Nanobody mutations against protein YchN

Target, protein YchN: MQKIVIVANGAAYGSESLFNSLRLAIALREQESELDLRLFLMSDAVTAGLRGQKPAEGYNIQQMLEILTAQNVPVKLCKTCTDGRGISALPLIDGVEIGTLVELAQWTLSADKLLTF

Starting nanobody, numbered sequentially along the chain: QVQLQESGGGLVQAGGSLTLSCAVSGLLFKYYNFGWFRQAPGKEREFVAAINWDGDSTYYTDSVKGRFTISRDNAKNTVFLQMNSLKPEDTAVYYCAAGLYDSSDEERLIRGFDYWGQGTQVTVSS

All structures and binding effects described here come from computation, and none has been measured.

1. The first design makes two mutations in the nanobody, Y31→F in CDR1 and Y115→K in CDR3. Y31 lies against target helix residues Q63, E66 and I67, while Y115 touches and hydrogen-bonds to target E30. Predicted affinity increases, and this design becomes the baseline. F31 keeps the same partners without the hydroxyl, and K115 forms a salt bridge with E30. Binder Y101 also gains packing and a hydrogen bond with target E57. Binder W53, L100 and D114 lose their contacts with target Q63, M64 and R23, respectively. Pairing a positive charge with E30 is a plausible source of the gain, though neither mutation is tested alone.

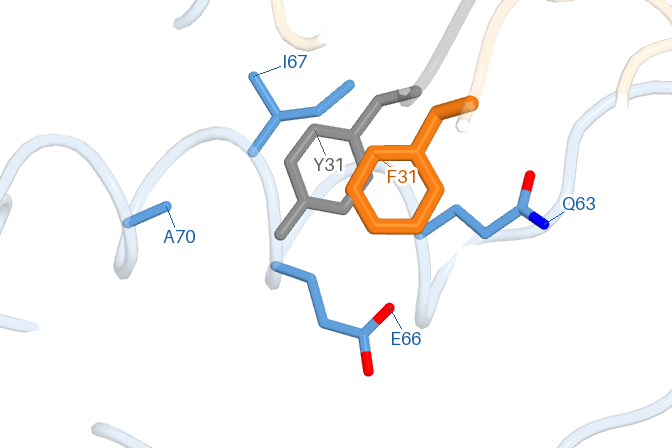
Binder Y31→F beside target Q63, E66, I67 and A70, with the old side chain in gray, the new one in orange and target residues in blue. Each close-up shows one of several predicted models, with close polar atoms joined by dashes; the text follows the consensus of the predictions, so the two can differ.

2. This design combines L28→S in CDR1 with L100→E in CDR3. Both leucines rest on target I67, and L100 also meets target Y59. The calculation strongly disfavors the pair, and the baseline stands. The binder can no longer be placed reliably on the target, so there are no new contacts to interpret. Putting a small polar group and a negative charge against a hydrophobic patch is probably costly, but the share of each is unknown.

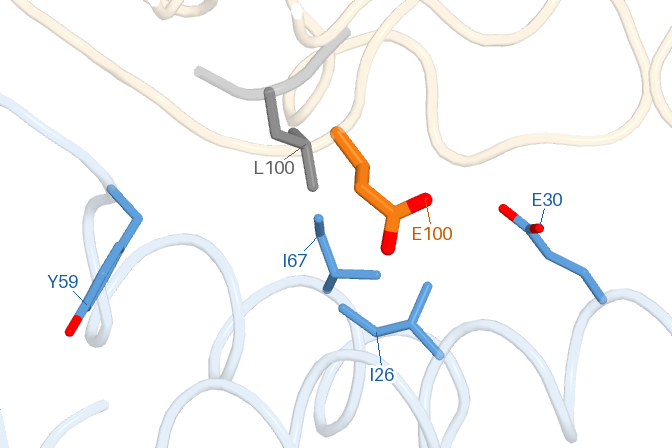
Binder L100→E with target I26, E30, Y59 and I67.

3. Next comes L28→Y alone, replacing the CDR1 leucine that contacts target I67. The mutation is favored by the calculation and joins the baseline. Y28 retains I67 and also reaches target A70, about a turn farther along the helix. The larger ring likely covers more of this nonpolar surface than leucine can.

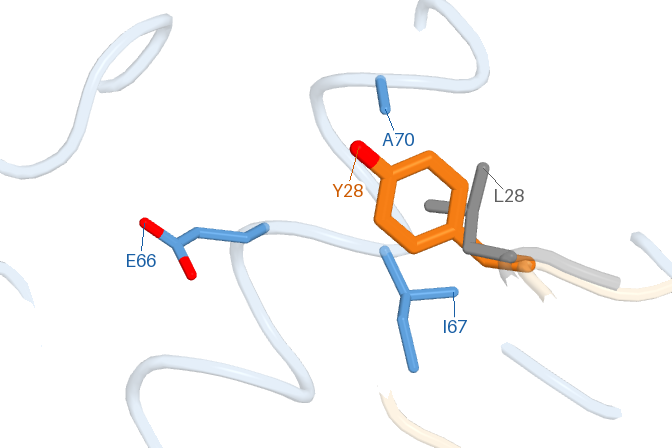
Binder L28→Y with target E66, I67 and A70.

4. Two CDR3 positions change, L100→F and S104→R. L100 sits against target Y59 and I67, whereas S104 only grazes target E57. Predicted affinity decreases sharply, so neither is kept. F100 adds target I26 and M64 to the leucine's partners, but R104 remains at the fringe of E57, with no salt bridge. Elsewhere contacts are reshuffled: binder Y32 and S103 gain packing, while binder Y28, F31 and Y101 lose theirs on target I67, Q63 and E57, respectively. The bulky ring may push neighboring loops out of position, although the arginine could also contribute.

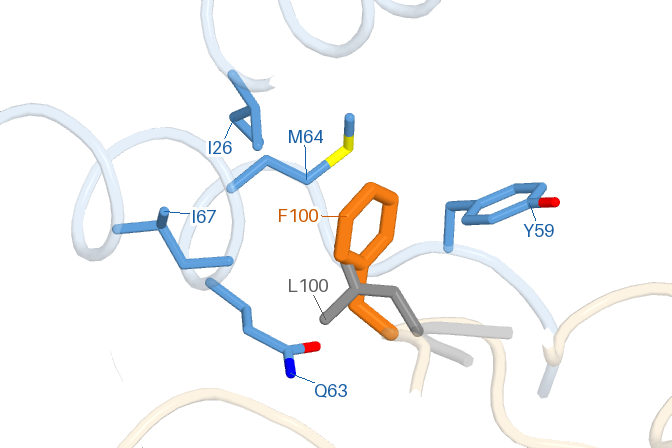
Binder L100→F with target I26, Y59, Q63, M64 and I67.

5. The mutations F31→Y and K115→Y restore two starting residues while retaining Y28. In the baseline, F31 covers target Q63, E66 and I67, and K115 pairs with target E30. This combination is heavily disfavored by the calculation and is dropped. Y31 keeps the packing and adds a backbone hydrogen bond to Q63, while Y115 offers E30 a hydrogen bond in place of the salt bridge. Binder V2 loses E30, and binder Y101 loses target E57. The result agrees with design 1 and supports F31 and K115 as a pair, without separating their effects.

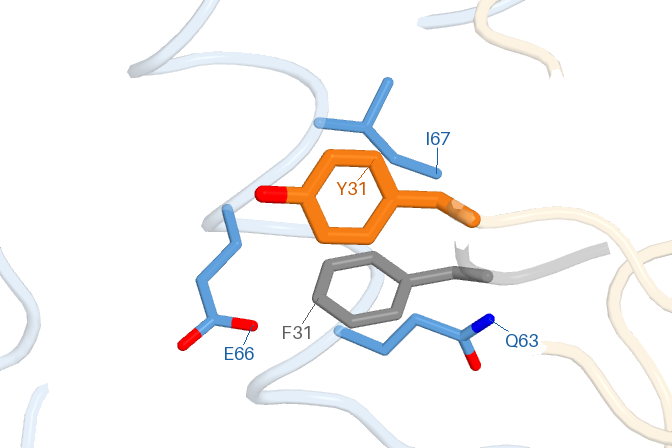
Binder F31→Y with target Q63, E66 and I67.

6. Here F31→G is paired with Y101→Q. F31 lies on the target helix at Q63, E66 and I67. Y101, in CDR3, lies along target loop residues E57, G58 and Y59 and hydrogen-bonds to E57. A large decrease in predicted affinity leaves the baseline unchanged. G31 has only a backbone hydrogen bond to Q63, and Q101 merely brushes G58 and Y59. Binder L100 loses target I67, though binder L27 picks up target E30. Removing both rings probably gives up too much buried surface.

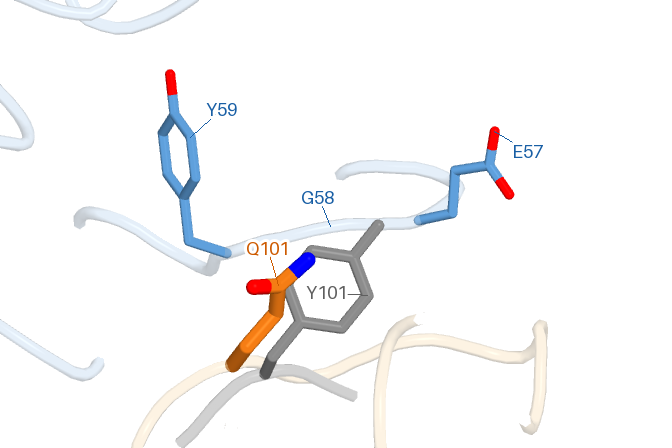
Binder Y101→Q with target E57, G58 and Y59.

7. The single mutation D102→N alters a CDR3 residue whose backbone hydrogen-bonds to the backbone of target G58. Predicted affinity increases, and N102 is carried forward. The backbone bond survives, and the residue gains a hydrogen bond to target Q63. Asparagine is close to aspartate in size, but its amide can donate hydrogen bonds as well as accept them. Losing a negative charge may also help on a face that carries target E57 and E66.

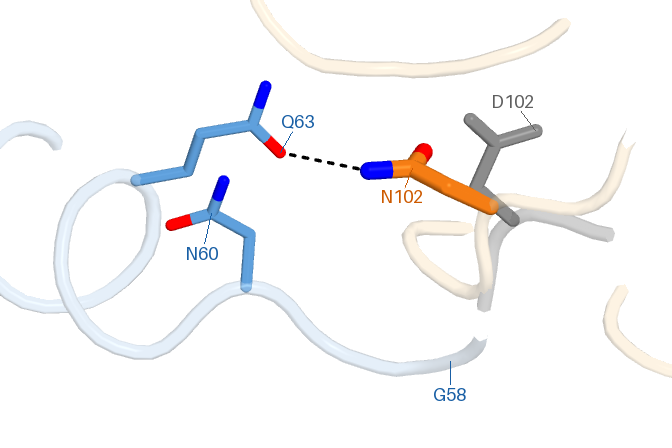
Binder D102→N with target G58, N60 and Q63.

8. L27→M changes a CDR1 leucine that makes only glancing contact with target Q71. Predicted affinity is essentially unchanged, and the baseline keeps L27. M27 lies against target E30, but the added contact brings no clear benefit. A flexible, nonpolar side chain probably has little to offer a glutamate already engaged by binder Y32 and K115.

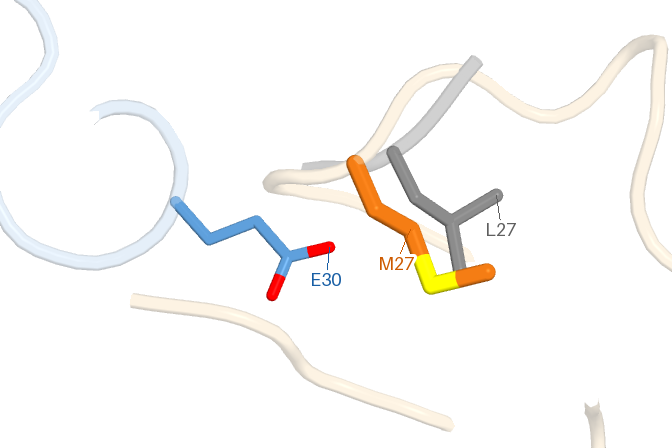
Binder L27→M with target E30.

9. With Y32→F, CDR1 gives up the hydroxyl of a tyrosine that hydrogen-bonds to target E30. The calculation disfavors this by a wide margin, and Y32 stays. F32 has no persistent contact with the target, and the bond from binder N102 to target Q63 also disappears. Since the side chains differ only by the hydroxyl, its bond to E30 appears to be an important anchor, perhaps steadying the wider interface.

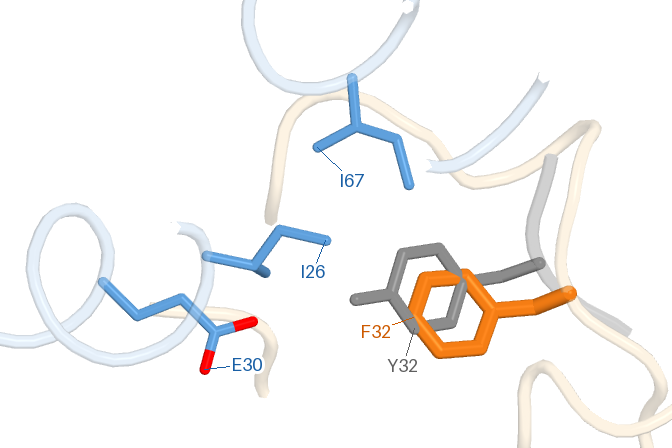
Binder Y32→F with target I26, E30 and I67.

10. This design introduces S103→T and R108→I in CDR3. Both original residues engage target E57, the serine through a hydrogen bond and the arginine through a salt bridge. Predicted affinity decreases steeply, and both mutations are discarded. T103 preserves the hydrogen bond and adds packing, but I108 scarcely reaches E57, and binder Y101 loses its hydrogen bond there. The missing salt bridge is the likelier cause, although threonine is not tested separately.

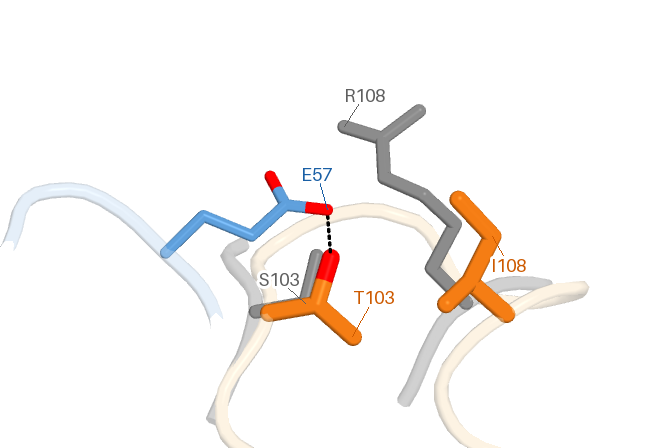
Binder S103→T and R108→I with target E57.

11. G26→N in CDR1 accompanies S103→L in CDR3. G26 is at the margin of target E30, and S103 hydrogen-bonds to target E57. The design is strongly disfavored by the calculation, so the baseline holds. N26 remains marginal, and L103 finds no stable partner. Binder Y101 loses E57 and binder Y28 loses target I67, while binder F31 gains a backbone hydrogen bond to target Q63. Leucine cannot replace the serine's hydrogen bond, which may explain the loss, but replacing glycine could also strain CDR1.

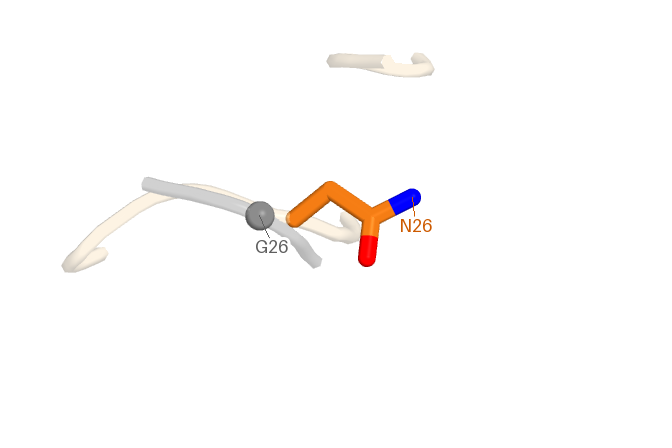
Binder G26→N, with no target residue near enough to be drawn.

12. L100→R is made alone, at the CDR3 leucine lying against target Y59 and I67. Predicted affinity decreases greatly, and the leucine is retained. R100 still contacts Y59 but not I67, and it forms no salt bridge. Binder N102 loses its bond to target Q63. The site seems poorly suited to a long, charged side chain. Together with designs 2 and 4, this suggests a preference for a nonpolar residue of moderate size.

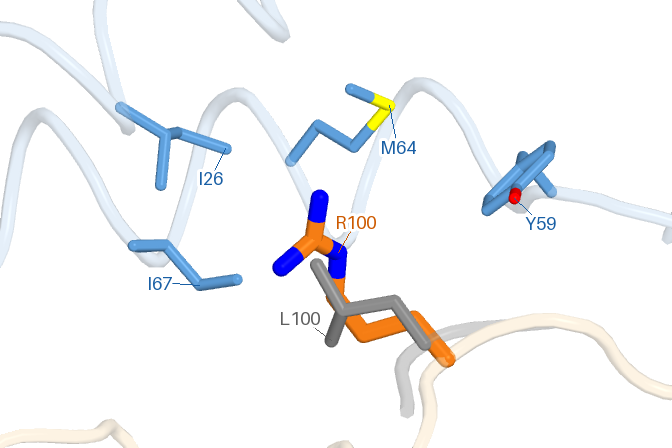
Binder L100→R with target I26, Y59, M64 and I67.

13. The mutation N102→R replaces the asparagine that hydrogen-bonds to target Q63 and to the backbone of target G58. It is strongly disfavored by the calculation and is not adopted. R102 keeps only the backbone bond. Binder F31 and W53 now hydrogen-bond to Q63, but binder Y28 loses target I67 and binder Y101 loses target E57. Making this position more positive is evidently not enough, and the benefit of asparagine probably depends on its compact shape and its bond to Q63.

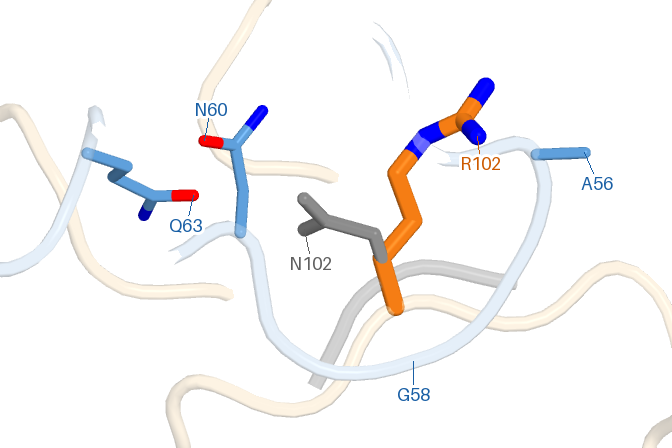
Binder N102→R with target A56, G58, N60 and Q63.

14. S103→Y, on its own, changes the serine that hydrogen-bonds to target E57. The result is a large decrease in predicted affinity, and S103 remains. Y103 lies against target E57 and G58 without that bond. Binder S104 hydrogen-bonds to E57 instead, but binder Y101 loses E57, and binder D105 comes close to it, bringing like charges together. Binder Y28 also loses target I67. The ring likely disrupts a polar cluster that the small serine fits.

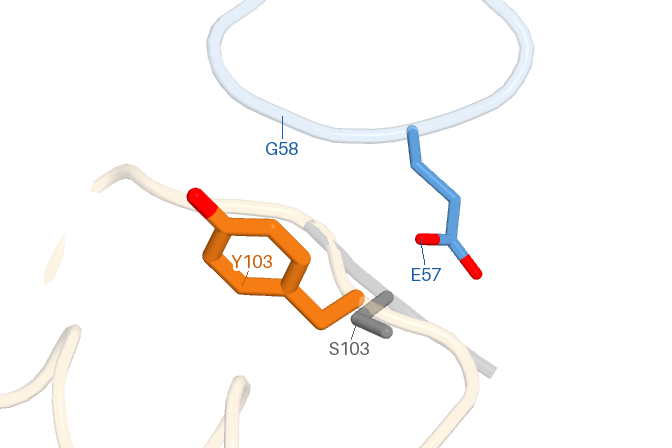
Binder S103→Y with target E57 and G58.

15. Y32→Q puts an amide in place of the tyrosine that hydrogen-bonds to target E30. The calculation disfavors it heavily, and the baseline is unchanged. Q32 makes no bond to E30 and only skims target I67, while binder N102 again loses its bond to target Q63. With design 9, this suggests that neither a ring nor a polar group suffices: tyrosine seems to hold its hydroxyl at the reach that E30 requires.

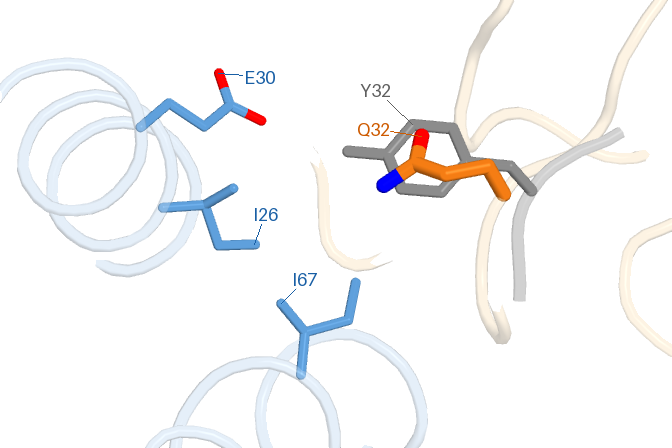
Binder Y32→Q with target I26, E30 and I67.

The best design overall is design 7, which carries L28→Y, Y31→F, D102→N and Y115→K. Its predicted affinity is far higher than that of the starting nanobody, and its interface is modelled with confidence.

Final nanobody: QVQLQESGGGLVQAGGSLTLSCAVSGLYFKFYNFGWFRQAPGKEREFVAAINWDGDSTYYTDSVKGRFTISRDNAKNTVFLQMNSLKPEDTAVYYCAAGLYNSSDEERLIRGFDKWGQGTQVTVSS

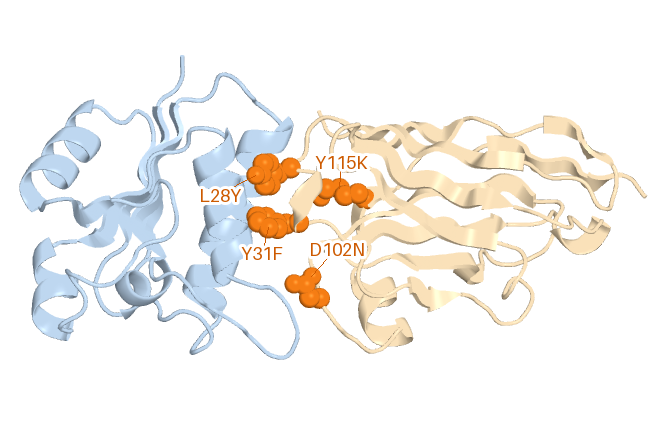
The whole final complex, with the target in pale blue, the binder in pale orange and the side chains that differ from the start as orange spheres.

The predictions favor a binder that covers the target's nonpolar patch around Y59, I67 and A70 and supplies polar partners to two glutamates. On the patch and the adjoining helix surface, they favor aromatic rings at binder positions 28 and 31 and leucine at 100. At target E30, they favor the hydroxyl of binder Y32 and a positive charge at 115, with binder Q1 and V2 adding a backbone bond and packing. At target E57, the favored arrangement combines the ring and hydrogen bond of binder Y101, the small hydroxyl side chain of S103 and the salt bridge from R108. A compact, neutral amide at binder 102 links target G58 and Q63. The evidence for positions 31, 101, 108 and 115 comes only from paired mutations.

The calculations argue against charge at binder position 100, and possibly extra bulk there, against large side chains at 102 or 103, and against giving up the polar bonds to target E30 and E57. Added contact does not by itself raise predicted affinity, especially when it displaces interactions already in place.